Mutating a minibinder against an Arm DNA-binding domain-containing protein

The target is an Arm DNA-binding domain-containing protein from Gammaproteobacteria.

Target sequence: MPLTEIAAKQAKWSGKPSGDKLADEKGLFLLINKSGKYWRLKYRFAGKEKKLSIGVYPEISLKEARVQRDEARRMIAEGVDPSLVRKQNKAAIRLASENSFEALAREWHQSQLALWCIFRSKMNTYSGLK

Starting binder sequence: DEKEMYEDEFFELMHHNFRRLLKSPSASPEKISKFFEGALKYYNKLEKVPPKEAEKVFEDFQDFFEELIQ

Co-folded model of the target and the binder:
Amino acid sequence: MPLTEIAAKQAKWSGKPSGDKLADEKGLFLLINKSGKYWRLKYRFAGKEKKLSIGVYPEISLKEARVQRDEARRMIAEGVDPSLVRKQNKAAIRLASENSFEALAREWHQSQLALWCIFRSKMNTYSGLK
Amino acid sequence: DEKEMYEDEFFELMHHNFRRLLKSPSASPEKISKFFEGALKYYNKLEKVPPKEAEKVFEDFQDFFEELIQ
Repeated sequence: MPLTEIAAKQAKWSGKPSGDKLADEKGLFLLINKSGKYWRLKYRFAGKEKKLSIGVYPEISLKEARVQRDEARRMIAEGVDPSLVRKQNKAAIRLASENSFEALAREWHQSQLALWCIFRSKMNTYSGLK
Repeated sequence: DEKEMYEDEFFELMHHNFRRLLKSPSASPEKISKFFEGALKYYNKLEKVPPKEAEKVFEDFQDFFEELIQ
């Protein structure tokens, strides 16, 4: 039975040290532990059982996790190991992530600075700011 | 192999928690700085420990973060 969005949303860690696993289809599952909920793909490649990290729920939705599962499974069908592709692209992925964090922090800072300037201007009009 | 999966998951958890911090009423430049300092500390620990100890590092990072965001 495939996983539902309601089940993914309502899942809570039971306290089991190895985590709780909620299976979808075709190797996709959601791991629930103390630190969070993680999408993983369990697959076989060249006779070995492997796992691929897809992302963190709810940043990655069930729908998006299924899309990424299907993309990874297309690679497997073509004889390409999705874990190896990720390893080869790790430097680019890390750089993009760091730029994303920097961009979010800068946008947040600019937003707060602009708001503060507006408030300060209004306070100066009433001459109560010192 | 397994270590690389954990490193990928840690970066995803960092991104998720950072978004939560920025949406928090308590967000501030000081907390943002503390977040990155803590995230780097726990990422470095993750690189040093064997895979069987990785989940403890994740738990400690999350405990640190939940205290920070208060």

All structures and binding effects described here are computed predictions, not measurements.

The first variant carries E9Y, and its predicted engagement of the target is greatly reduced relative to the starting design. Glu9, in binder helix 1, lies against target Tyr38 and Ser53 and forms a salt bridge with target Arg40. With tyrosine there, the binder cannot be placed reliably, perhaps because a bulky neutral ring cannot replace the charge pair. The starting design remains the current lead.

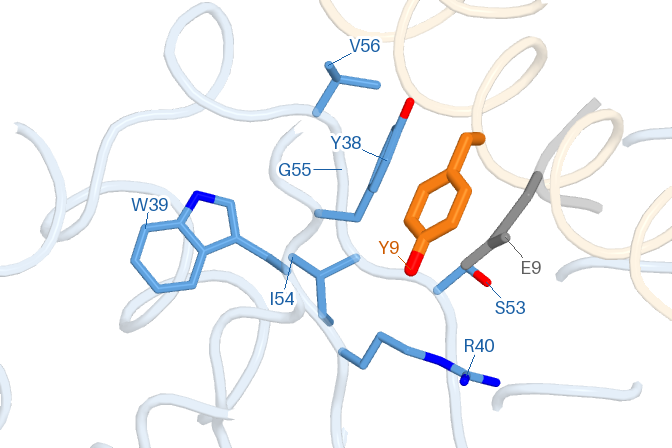
E9Y, with the old side chain gray, the new one orange, and target residues, including Tyr38, Arg40 and Ser53, blue. The close-ups each come from a single predicted structure, whose polar contacts are dashed; the text follows the consensus of the predictions, so the two can differ.

Against the current lead, M5E+F11Y loses heavily on predicted affinity. In binder helix 1, Met5 rests on target Arg40, Lys51 and Ser53, while Phe11 only grazes target Ser97 and Phe101. The variant has no dependable binding pose. Losing the methionine's packing is a plausible cause, but the two mutations cannot be separated.

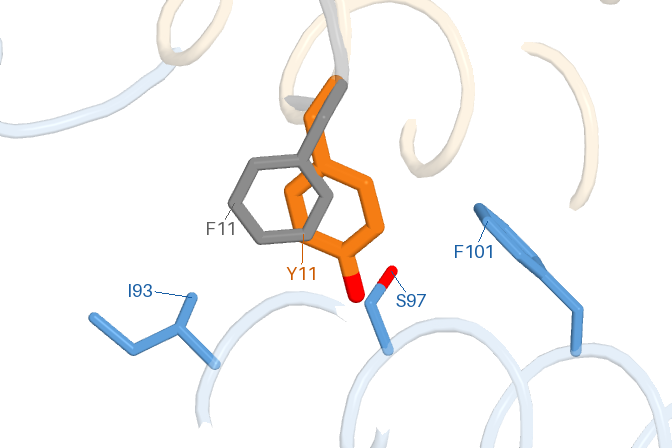
F11Y, overlaid on the earlier design's pose, beside target Ile93, Ser97 and Phe101.

E4D makes the modelled interaction neither stronger nor weaker than the current lead's. Glu4 in helix 1 lies against target Lys87, whereas the shorter aspartate forms a salt bridge with target Lys90. One contact apparently offsets the other, and the lead is unchanged.

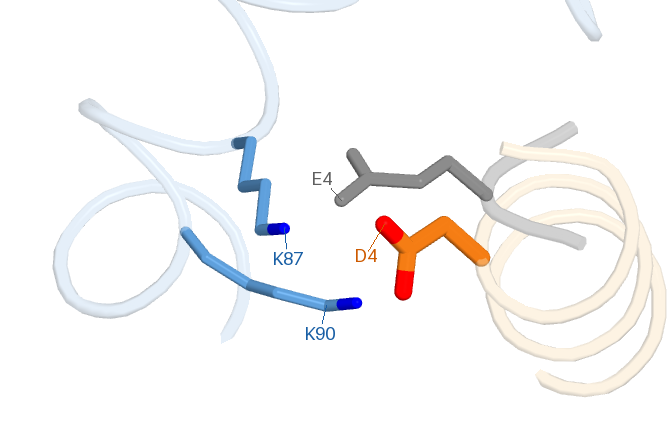
E4D beside target Lys87 and Lys90.

The E12A variant, set against the current lead, is predicted to be a stronger binder. Glu12 in helix 1 touches target Gly55 and Val56, and alanine keeps only the valine contact. A methyl group probably suits this uncharged patch better than a carboxylate, which is costly to pull out of water. This variant becomes the current lead.

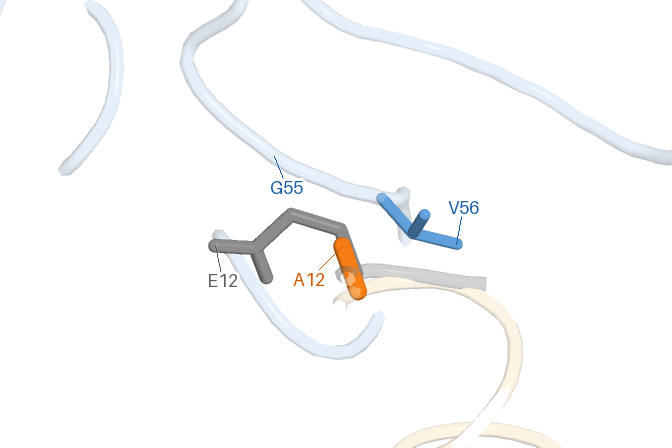
E12A beside target Gly55 and Val56.

With E55R, predicted binding deteriorates relative to the current lead. Glu55 in helix 3 just brushes target Pro17, while arginine rests on target Ser18 and hydrogen bonds to the backbone of both residues. These added contacts do not explain the loss, and Glu55 stays.

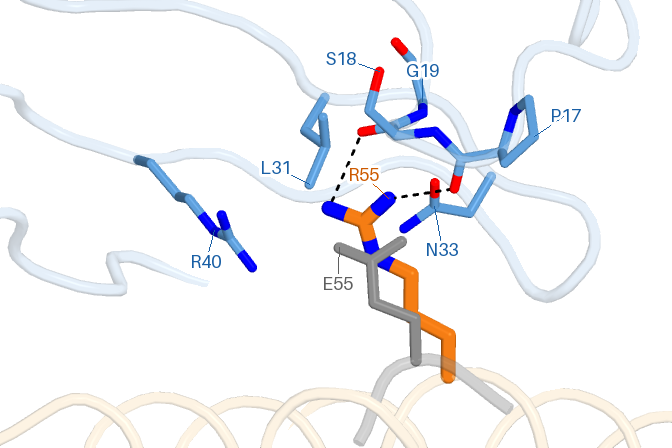
E55R with nearby target residues, including Pro17, Ser18 and Arg40.

When R19D is modelled on the current lead, the complex is destabilized. Arg19 in helix 1 forms a salt bridge with target Glu59 and leans on target Leu104. Aspartate holds no lasting contact, and the binder shifts. The position seems to need reach and positive charge, so arginine is kept.

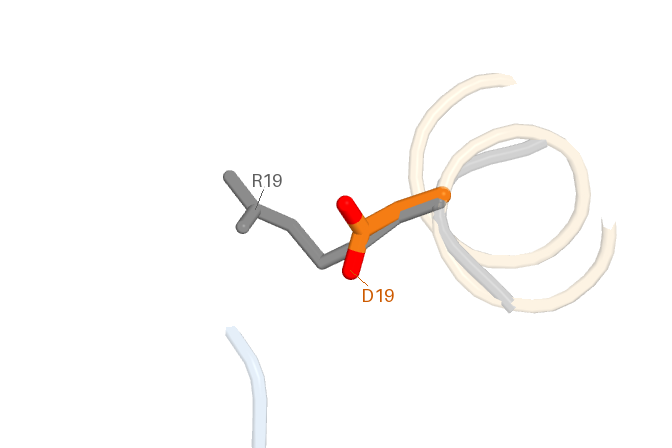
R19D, with the old binder overlaid on the new pose and no target residue near enough to draw.

The computed effect of I32S is to leave target engagement comparable to the current lead's. Ile32 in helix 2 packs against target Trp108 and Leu115, but serine scarcely reaches the leucine. The binder shifts, and its Asp8 replaces its Glu7 as a partner of target Lys90. That rearrangement may offset the lost packing. The mutation is not adopted.

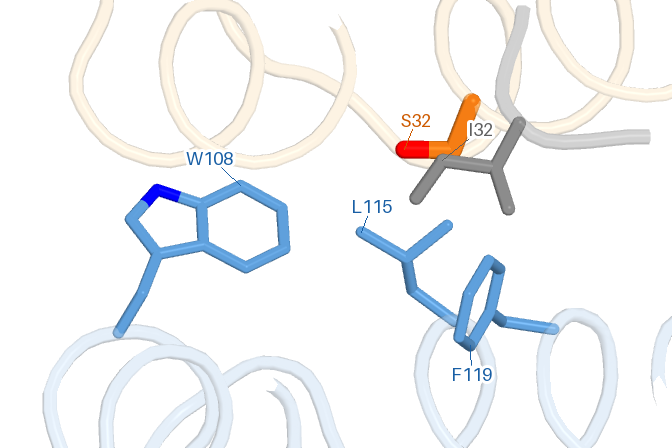
I32S beside target Trp108, Leu115 and Phe119.

Against the current lead, E4D+L40K wins on predicted affinity. Binder Glu4 here touches target Lys87 and forms a salt bridge with Lys90; Asp4 forms salt bridges with both, although binder Glu7 loses its own with target Arg94. Position 40 in helix 2 has no persistent target contact as leucine or lysine. E4D was neutral in the starting design and L40K is untested alone, so neither can take sole credit. Both join E12A in the current lead.

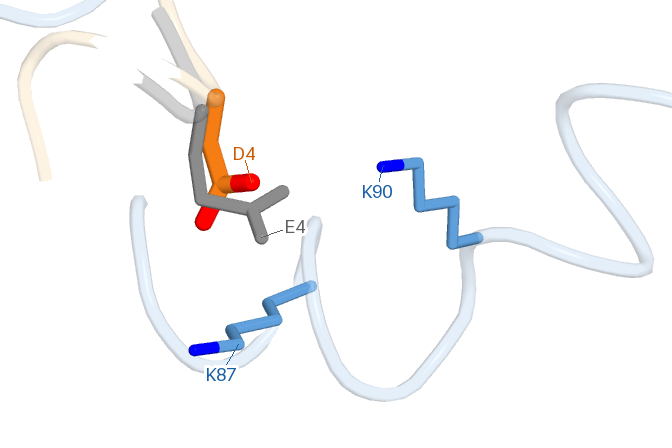
E4D, from the E4D+L40K variant, beside target Lys87 and Lys90.

Relative to the current lead, L22M leaves the modelled interaction about as strong. Leu22 in helix 1 sits against target Leu104 and Trp108, with a backbone hydrogen bond to the latter. Methionine merely skims target Ile118 in a shifted pose, but binder Phe11 gains packing on target Leu104 and Ala105, which may compensate. Leu22 is retained.

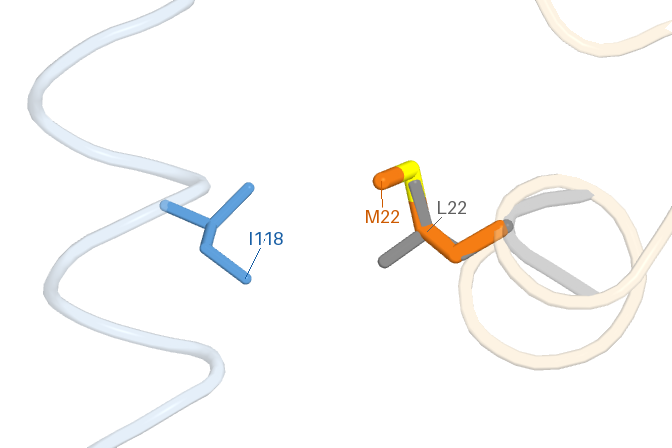
L22M near target Ile118, with the old binder overlaid on the new pose.

The H16V variant is expected to be a weaker binder than the current lead. His16 in helix 1 contacts target Val56, Pro58 and Glu59 and hydrogen bonds to that glutamate. Valine loses both the proline contact and the hydrogen bond, suggesting that a short nonpolar side chain cannot cover this patch. The mutation is dropped.

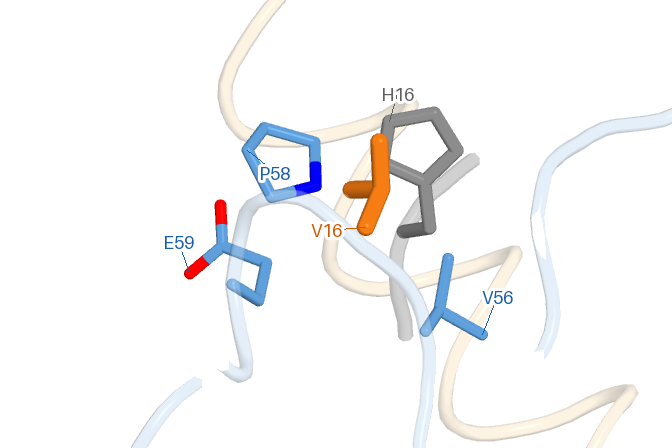
H16V beside target Val56, Pro58 and Glu59.

With F36M, predicted binding improves on the current lead. Phe36 in helix 2 touches target Phe101, whereas methionine makes no steady contact. Elsewhere, binder Phe18 gains packing on target Ala105, binder Pro29 meets target Trp108, and binder His16 gains a backbone hydrogen bond with target Glu59, while contacts with target Ser53 and Val56 are lost. Replacing a rigid ring with a flexible chain may let the neighbouring surfaces settle together. F36M is carried forward.

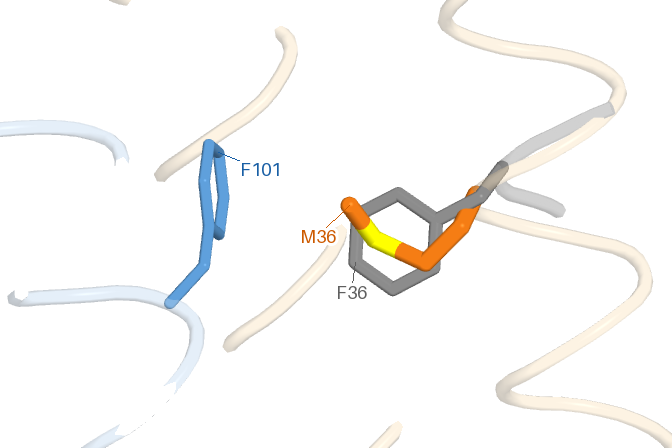
F36M beside target Phe101.

When E7W is modelled on the current lead, the complex is destabilized. Glu7 in helix 1 forms a salt bridge with target Lys90, which tryptophan hardly touches. The large ring apparently offers little in return for the lost charge pair, and Glu7 stays.

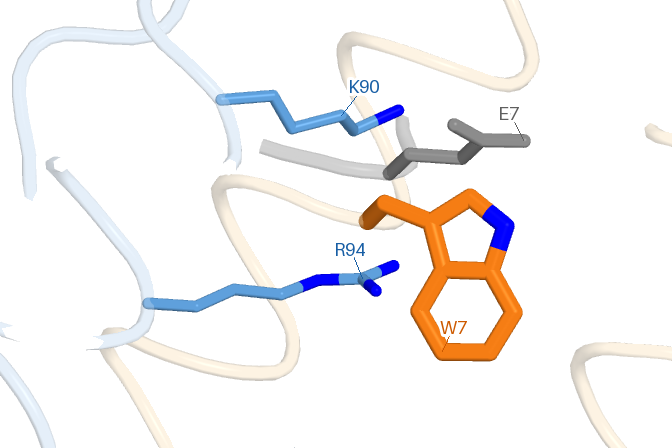
E7W beside target Lys90 and Arg94.

The predicted effect of L13F is greatly reduced target engagement relative to the current lead. Leu13 in helix 1 lightly touches target Ser35, Tyr38 and Val56. Phenylalanine packs against the first two, but binder His16 loses its contact with target Pro58 and its backbone hydrogen bond with target Glu59. The ring may wedge the surfaces apart, and it is not kept.

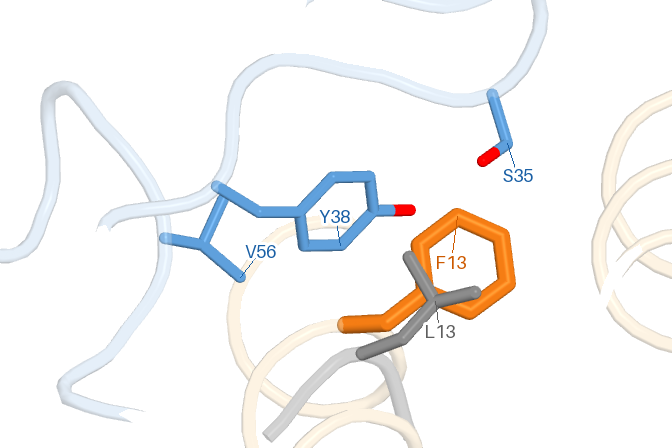
L13F beside target Ser35, Tyr38 and Val56.

Against the current lead, A27L loses on computed affinity. Ala27, in a binder loop, rests on target Trp108, and so does leucine. The contacts do not explain the loss, though room may be limited here. Alanine remains.

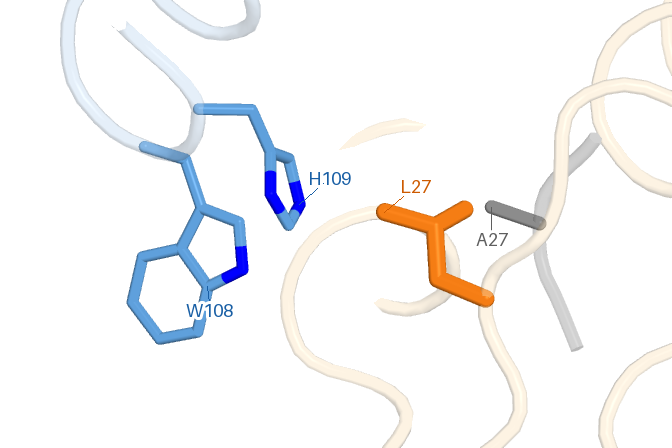
A27L beside target Trp108 and His109.

F58L makes the predicted interaction neither stronger nor weaker than the current lead's. Both side chains pack from helix 3 against target Tyr38, so this contact does not appear to require an aromatic ring. The lead keeps Phe58.

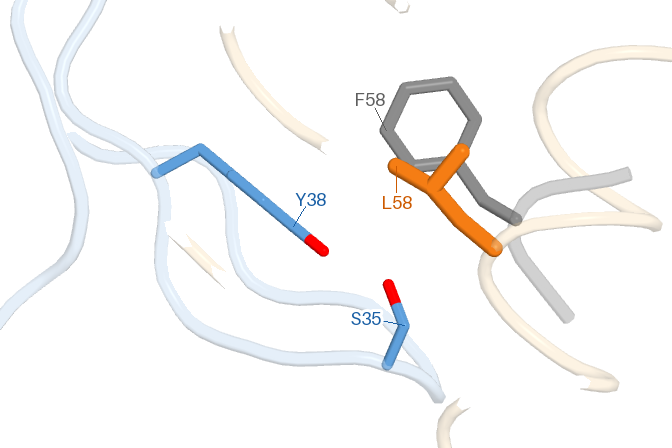
F58L beside target Ser35 and Tyr38.

The A27V+E59K variant, set against the current lead, is predicted to be a far weaker binder. Val27 preserves the loop's contact with target Trp108. Binder Glu59 in helix 3 lies against target Lys34, and lysine there brings two positive charges together. Repulsion is a likely contributor, but leucine at position 27 was also unfavorable, so either mutation could be responsible. Neither is kept.

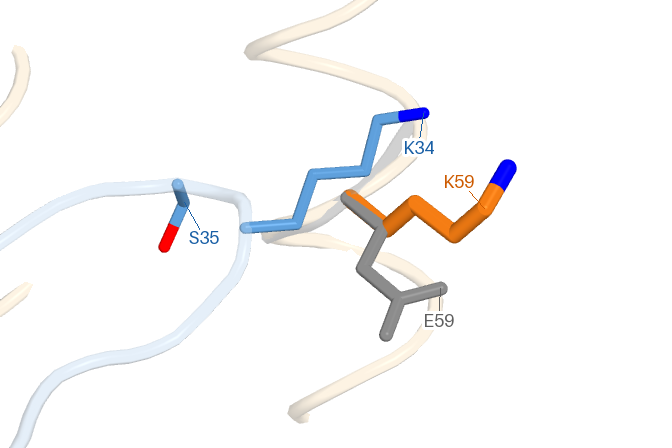
E59K beside target Lys34 and Ser35.

With H16Y, predicted binding improves relative to the current lead. Binder His16 touches target Val56 and Pro58 and has a backbone hydrogen bond with target Glu59. Tyrosine gives up that bond and packs against all three. Together with the valine result, this suggests that a broad ring suits the patch. H16Y is adopted.

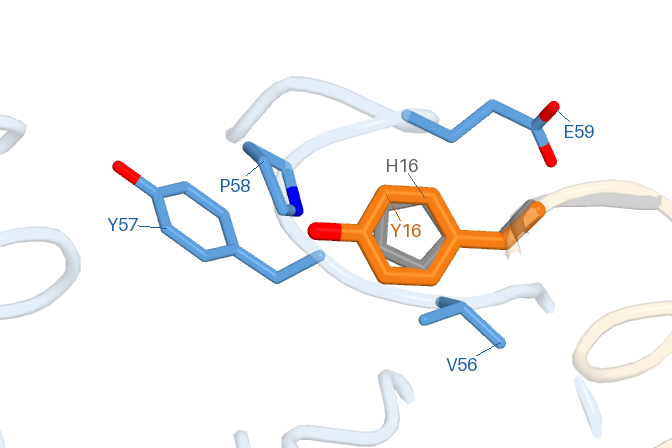
H16Y beside target Val56, Tyr57, Pro58 and Glu59.

The best design overall carries E4D+E12A+H16Y+F36M+L40K. It is predicted to bind far better than the starting design, and its interface is modelled with confidence.

Final binder sequence: DEKDMYEDEFFALMHYNFRRLLKSPSASPEKISKFMEGAKKYYNKLEKVPPKEAEKVFEDFQDFFEELIQ

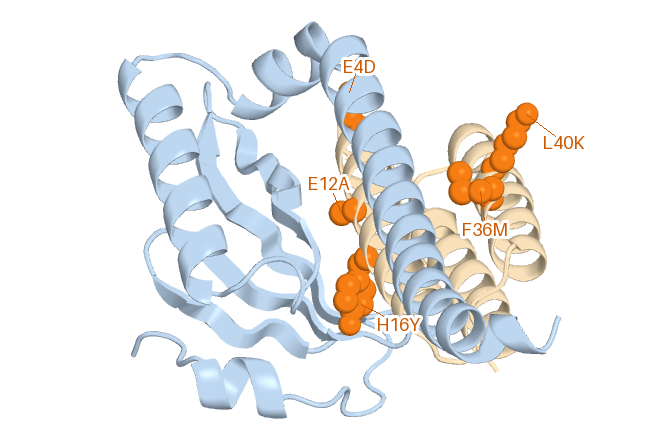
The final complex, with the target pale blue, the binder pale orange, and side chains that differ from the start as orange spheres.

For this target, the predictions favor a binder whose first helix begins with acidic side chains: Asp4 for target Lys87 and Lys90, Glu7 for Lys90 and Arg94, Asp8 for Arg86, and Glu9 for Arg40, with binder Met5 packed alongside. Further along, they favor a small alanine at 12, a tyrosine ring at 16 over target Val56, Pro58 and Glu59, and a long, positive Arg19 to pair with that glutamate.

Binder Met14, His15, Phe18, Leu22, Ala27, Pro29 and Ile32 cover the target's nonpolar surface around Phe101, Leu104 and Trp108, although positions 22 and 32 each tolerate a substitution with a shift in pose. Nearby, methionine is preferred to phenylalanine at binder position 36. The predictions argue against replacing the charges at 7, 9 and 19, enlarging 13 or 27, shortening 16 to valine, and placing a positive side chain at 55 or, less certainly, at 59.